# Reading substitutions in a minibinder against a Fis family regulator

The surface this binder covers is mostly helical, with a patch of leucines and alanines bordered by charged side chains and a short, asparagine-bearing loop. It belongs to a Fis family transcriptional regulator from Burkholderiaceae.

Target sequence, possibly one domain of the protein: MTRDMLLPLPATIWRRRSLEHHLALAALRSGNCNIELIGRLFRTVYLAYFIHETLSARRSLRPFLICEAALHAIAACIKAAGDWSLSEADGRALEHVLSLHDEQLSTLPSHRIAQADEQLNIFLATDALSPIAPDDDHDT

Starting minibinder, 63 residues long: MARRKSRRERERQRRRQRRFMEKFYEIVDEGEEEFPGISGAELAEIYIKRLERLVDVLEELEE

Co-folded model of the target and the binder:
Amino acid sequence: MTRDMLLPLPATIWRRRSLEHHLALAALRSGNCNIELIGRLFRTVYLAYFIHETLSARRSLRPFLICEAALHAIAACIKAAGDWSLSEADGRALEHVLSLHDEQLSTLPSHRIAQADEQLNIFLATDALSPIAPDDDHDT
Amino acid sequence: MARRKSRRERERQRRRQRRFMEKFYEIVDEGEEEFPGISGAELAEIYIKRLERLVDVLEELEE
């Protein structure tokens, strides 16, 4: 492990990542939904989840599950060429997880982010529908 | 026939989505130098309005 991996991502990099996921959520809230934007939001939620798993099991998995369910519902509507909507509660859950990810990106050693990126790539290479452990308050 | 009209509408929608994503990534790739010191969430609120206007104008010019 190099000394640079003990530092957070450079500000220009993590701020660009932050703009990207917040712009994706803003696009979704404004009605500009497409499957690519949903995919970007899935990746952000799953990255936040993977990082959460490496730090501590003290936080509930519920915010991640709410976000995942909301995104799955919208994706299903898009695939069916049906109407979709984002409830205020689901929007707040996404905003919360995106803000959590901002904190993760800006404060954690970059090797934690790289590890989560690798875990996401491994998940995407599988046929699994979700990387989040099926549970009812599994983390306490 | 109704299906051909719907096909044209679907093609227009796909073109609009492509333009939207192109501008989306241009905004993200250009970064935050225009507004140093504000959060990504605040930037997104500014840029989404700009992005929507740009895509709407481009779409109307094609019509």

Every structure and binding effect described here is computed, not measured. Each design is compared with the parent sequence, meaning the best one so far, and its substitutions carry forward only if it improves on that parent.

## Q17Y/F24N

On the binder's first helix, Q17 grazes target C33 and N34, while F24 rests against target E20, L23, A24 and L37. Is Q17Y/F24N bad news for binding?

Yes, predicted binding suffers badly, and no reliable bound structure emerges. Trading a phenyl ring for a small polar amide plausibly leaves the target's leucines uncovered, though Y17 may share the blame.

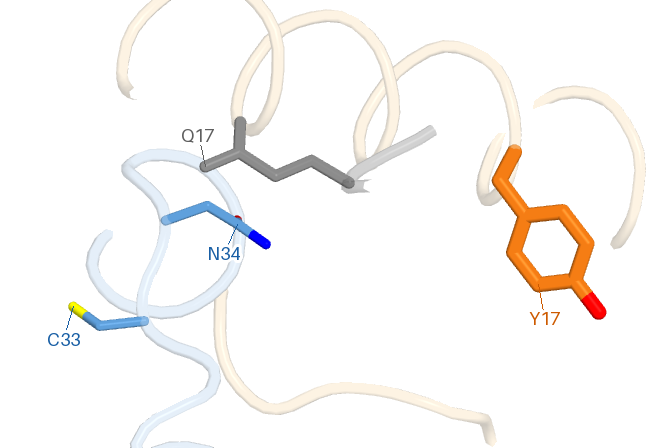
Q17Y near target C33 and N34, with the variant overlaid on the parent's pose; the old side chain is gray, the new one orange and target residues blue. Here and below, any dashes link polar atoms that lie close in one sampled model; the text counts only contacts that most of the models share.

## G40Q

G40, on the binder's second helix, only brushes target S18, L19 and H22. How should G40Q rank against the parent sequence?

About level in predicted binding, so glycine stays. The glutamine hydrogen-bonds to the backbone of target R15 and leans on H22. The cost of ordering a flexible side chain may cancel those gains.

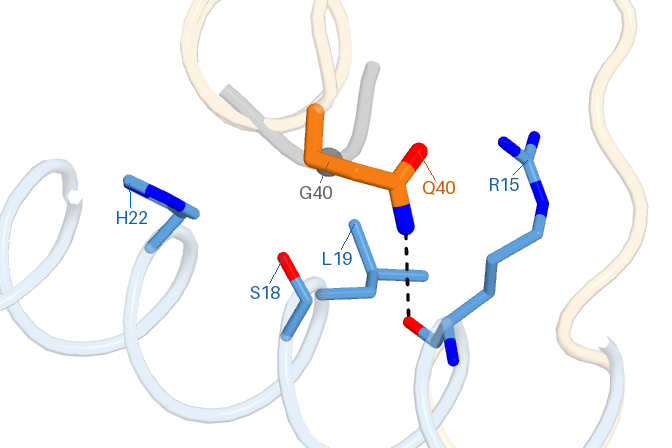
G40Q beside target R15, S18, L19 and H22.

## M21N

The binder's M21 reaches from the first helix to target E36 and L37. Is M21N a neutral change for binding?

No, it is predicted to be highly detrimental, and the binder cannot be placed with confidence. Asparagine is shorter and more polar than methionine, so it probably makes a poor partner for target L37.

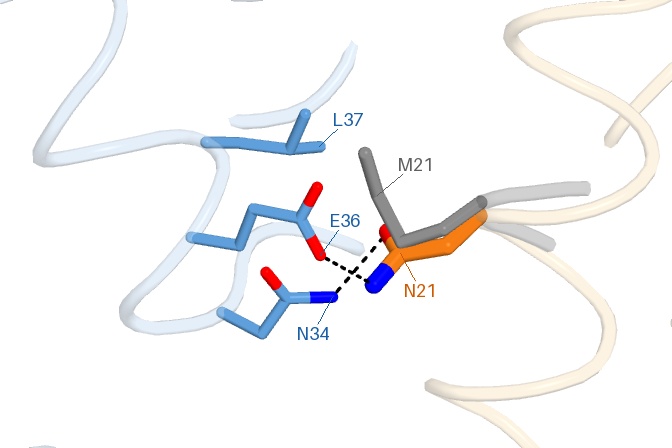
M21N with target N34, E36 and L37.

## M21Y/F24L

Binder M21 and F24, a helical turn apart, both touch target L37. M21 also meets target E36, and F24 meets E20, L23 and A24. Is M21Y/F24L better than, worse than or the same as the parent sequence?

Much worse, by prediction, with no dependable pose. Both new residues offer nonpolar surface, which suggests that shape matters too, but their effects cannot be separated.

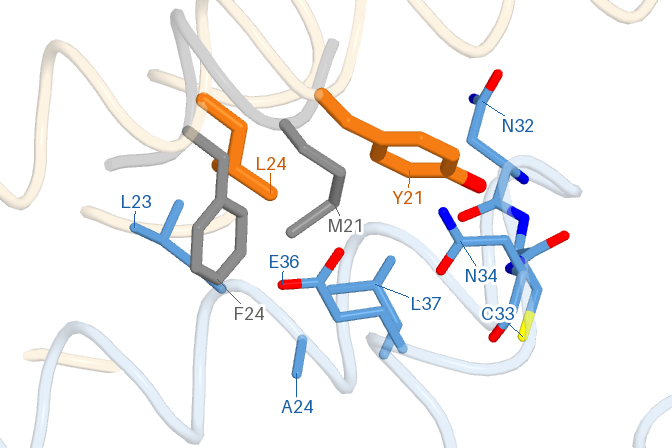
M21Y/F24L among target L23, A24, N32, C33, N34, E36 and L37.

## I48L

I48, on the binder's second helix, sits against target L23, A26 and A27. Would I48L make the binder better?

Probably not; predicted binding looks far worse, and the complex becomes uncertain. Leucine has the same atoms as isoleucine but branches one carbon farther out, so this position appears sensitive to exact shape.

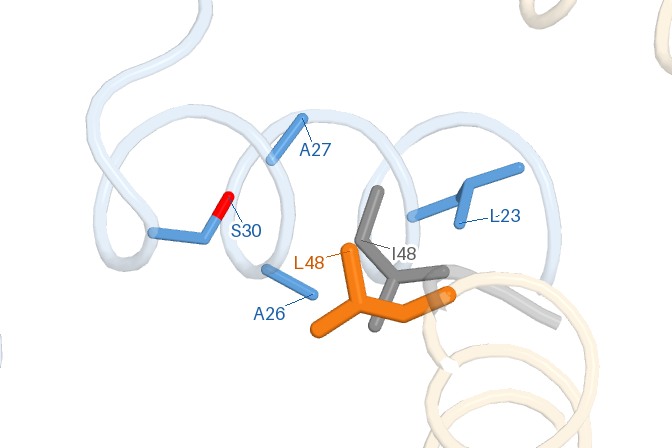
I48L facing target L23, A26, A27 and S30.

## D29S

D29, on the binder's first helix, makes only glancing contact with target R16. Does D29S spell trouble for binding?

Yes, predicted binding falls. Serine still just grazes target R16, but other contacts shift. Binder M21 trades target E36 for C33, F24 trades target E20 for A27, and Y25 moves a hydrogen bond from target E36 to N34. The aspartate's negative charge may have helped position the binder near the target's arginines.

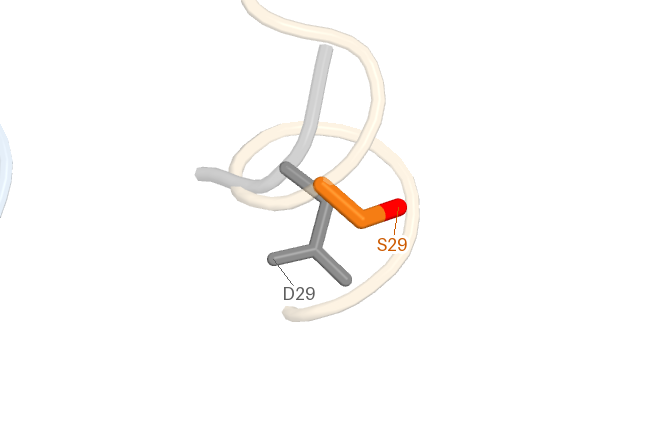
D29S, with the parent binder overlaid on the new pose and no target residue near enough to draw.

## F24V/E52I

Binder F24 covers target E20, L23, A24 and L37, while E52, on the second helix, hydrogen-bonds to target S30 and N32. Where should F24V/E52I rank relative to the parent sequence?

Far below it in predicted binding, without a trustworthy pose. Valine lacks phenylalanine's reach, and an isoleucine side chain cannot form hydrogen bonds. Either loss could be responsible.

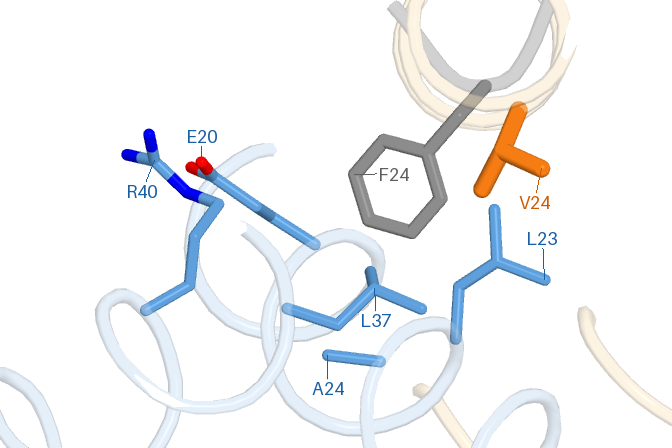
F24V overlaid on the parent's pose, with target E20, L23, A24, L37 and R40.

## R16K/I48Y

The binder's own R16, on its first helix, hydrogen-bonds to target N32, and its I48 contacts target L23, A26 and A27. Is R16K/I48Y neutral as far as binding goes?

No, the computed effect is severely harmful, and the binder's placement is unresolved. Tyrosine may be too bulky for the space isoleucine fills, while lysine keeps arginine's charge but not its hydrogen-bonding geometry. Neither effect is isolated.

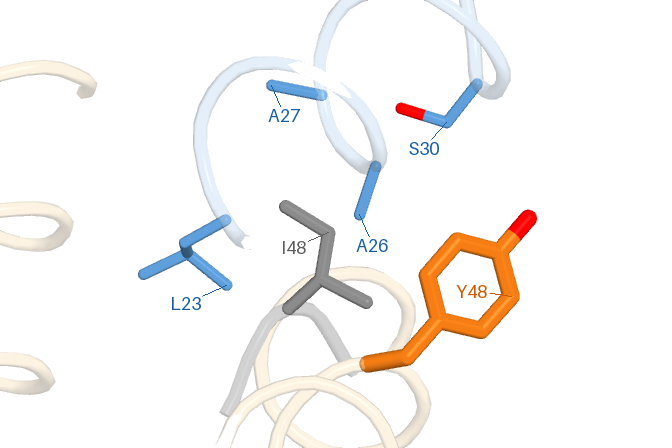
I48Y next to target L23, A26, A27 and S30.

## M21T

Binder M21 lies against target E36 and L37. Does M21T bind better than, worse than or the same as the parent sequence?

Far worse, in the prediction, and no convincing complex forms. Like asparagine, threonine is short and polar, which supports the inference that methionine's long nonpolar chain is useful here.

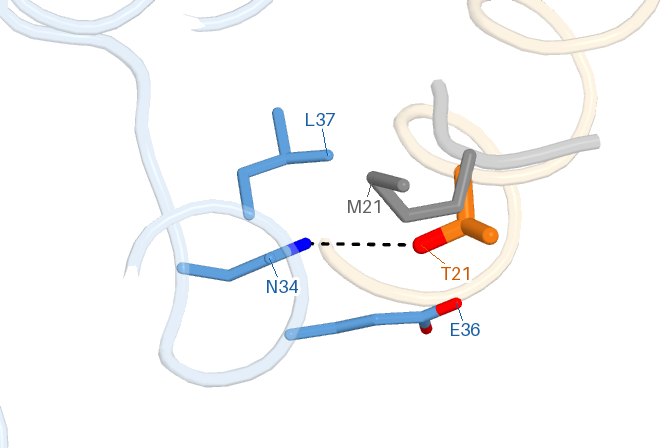
M21T alongside target N34, E36 and L37.

## M21L/A44F

Binder M21 touches target E36 and L37, and the small A44 on the second helix nestles against target H22 and L23. Would M21L/A44F improve the binder?

Probably not; modelled binding drops steeply, leaving no reliable contacts to inspect. A phenyl ring in place of a methyl group could hold the helices apart, and leucine may also be a poor stand-in for unbranched methionine.

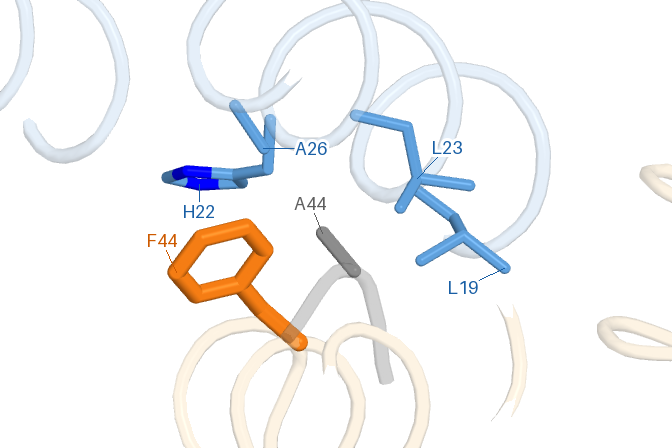
A44F with target L19, H22, L23 and A26.

## I48M

Binder I48 faces the nonpolar side chains of target L23, A26 and A27. Is I48M bad news for binding?

Yes, expected binding suffers greatly, although methionine touches the same residues. Binder Y47 gains contact with target L23, but M21 and Y25 lose their hold on target E36, and binder E32 leaves target R15. As with leucine, the likely lesson is that hydrophobicity cannot replace isoleucine's compact, beta-branched shape.

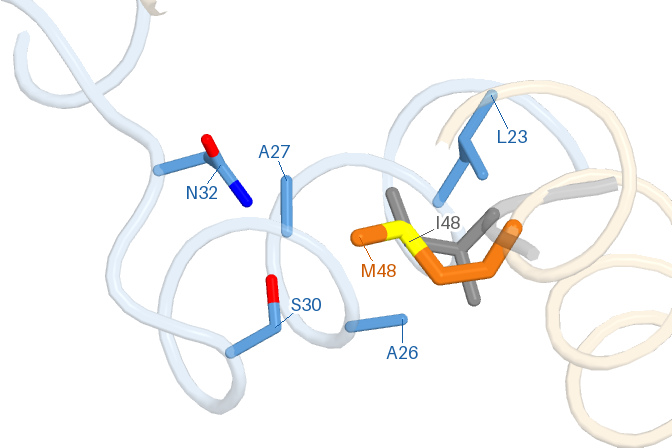
I48M near target L23, A26, A27, S30 and N32.

## F20V/E32K

F20, on the binder's first helix, lies over target A27 and N32, and E32, in the binder's loop, rests on target R15. How does F20V/E32K rank against the parent sequence?

Far below it, according to the prediction, with no settled pose. Valine covers less surface than phenylalanine, and lysine brings positive charge toward an arginine. Either or both may hurt.

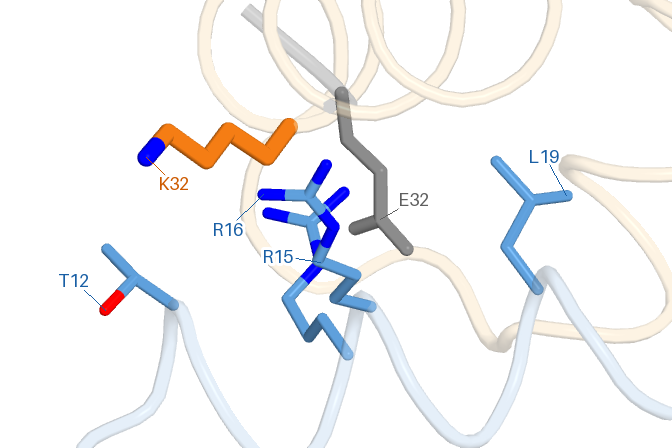
E32K by target T12, R15, R16 and L19.

## F20I/L43P

Binder F20 contacts target A27 and N32, while L43, on the second helix, meets target L19. Is F20I/L43P a neutral change?

No, it is computed to be very damaging, and the bound arrangement is uncertain. Proline lacks the backbone hydrogen that helical bonding uses and may distort the second helix. Losing the F20 ring could contribute as well.

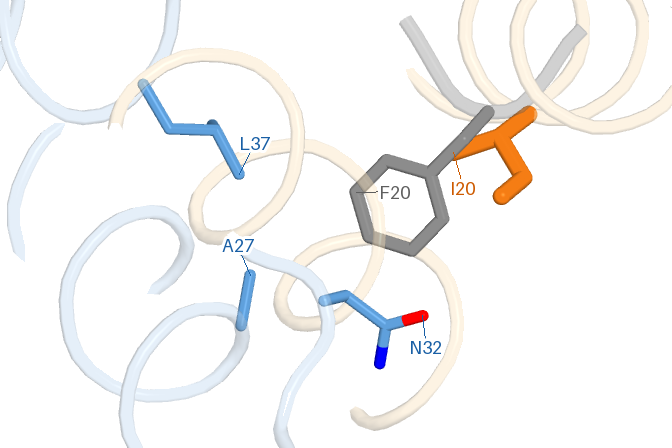
F20I overlaid on the parent's pose, with target A27, N32 and L37.

## A41F/I48R

On the binder's second helix, A41 touches target H22, and I48 touches target L23, A26 and A27. Is A41F/I48R better, worse or the same for binding?

Much worse, as modelled. F41 still meets target H22, but R48 retains only A26, and binder E52 loses its hydrogen bonds to target S30 and N32. Binder E32 leaves target R15 for a salt bridge with R16, and binder L51 reaches target L23. A charge on the nonpolar patch is a plausible cause, though F41 cannot be cleared.

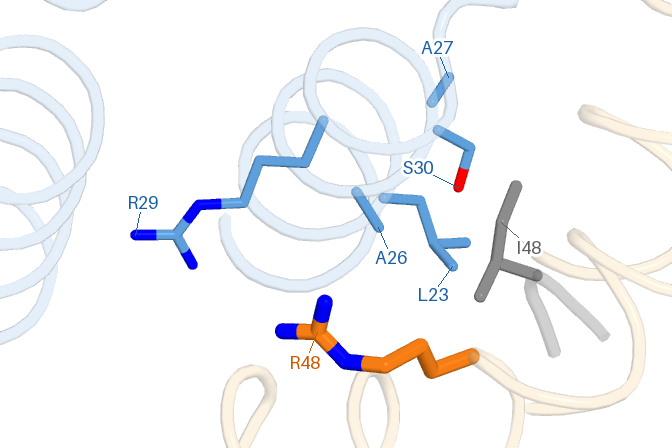
I48R opposite target L23, A26, A27, R29 and S30.

## I38L

I38 lies in the binder's loop and makes no lasting contact with the target. Would I38L make the binder better?

Probably, yes: predicted binding improves greatly, and this design becomes the parent sequence. Leucine has no consistent target contact either, so contacts do not explain the gain. It might alter how the loop or the helices settle.

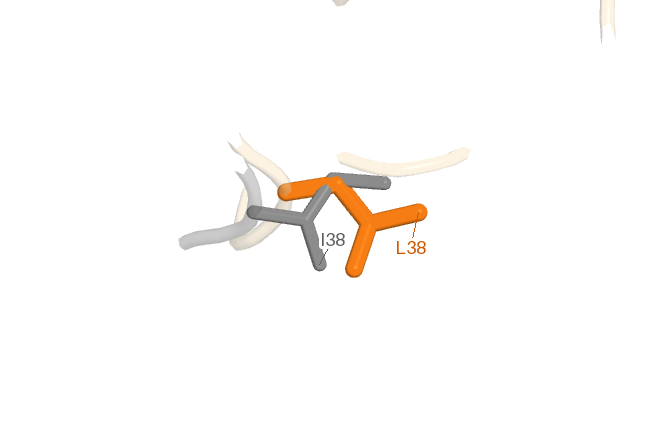
I38L, with no target residue close enough to show.

## Y25D/E32L

In the parent sequence, now carrying L38, first-helix Y25 hydrogen-bonds to target E36 and R40, and loop residue E32 rests on target R15. Is Y25D/E32L bad news for binding?

No, good news: predicted binding rises, and both substitutions are kept. D25 forms a salt bridge with target R40, despite sitting near the like-charged E36. L32 lies against target T12, R15 and R16, probably using the nonpolar stems of the arginines. Either substitution could supply the gain.

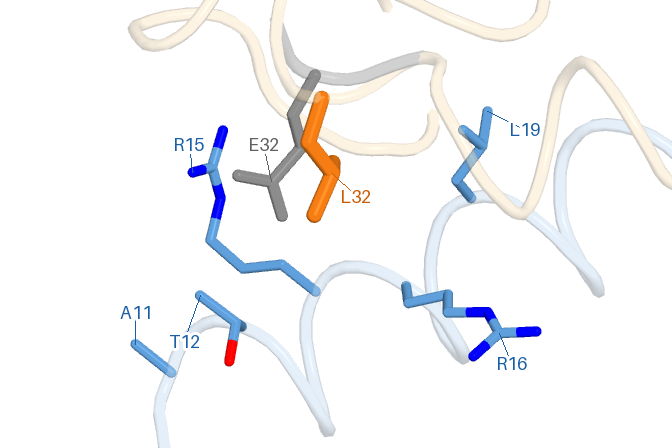
E32L with target A11, T12, R15, R16 and L19.

## Y25D/E32L/I38L

The best design overall carries these three substitutions. It has a confidently modelled interface and is predicted to bind far better than the start.

Its sequence: MARRKSRRERERQRRRQRRFMEKFDEIVDEGLEEFPGLSGAELAEIYIKRLERLVDVLEELEE

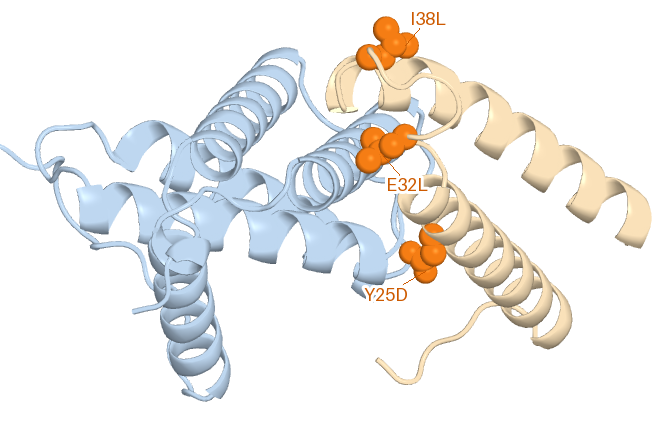
The whole final complex, with the target pale blue, the binder pale orange and the side chains changed by Y25D/E32L/I38L as orange spheres.

## What this target wants from a binder

The predictions favor a closely fitted nonpolar center over target L23, A24, A26, A27 and L37. The clearest evidence is for beta-branched isoleucine at binder position 48 and long, flexible methionine at 21, where single substitutions are very costly. Aromatic F20 and F24, small A41 and A44, and helix-compatible L43 also look worth keeping, though they are changed only in pairs.

At the edges, the favored binder keeps D29 near target R16 and E52 hydrogen-bonded to target S30 and N32. It combines an acidic D25 facing target R40 with a nonpolar L32 along target T12, R15 and R16. Leucine is strongly preferred to isoleucine at loop position 38. In the final complex the backbones of binder P36 and L38 hydrogen-bond to target R15, although L38 shows no such steady bond when first introduced.

The predictions argue against short polar residues at binder position 21 and against even conservative replacements at 48. Less directly, they discourage shrinking the two phenylalanines, adding bulk at 41 or 44, placing positive charge at 32 or 48, and putting proline in the second helix.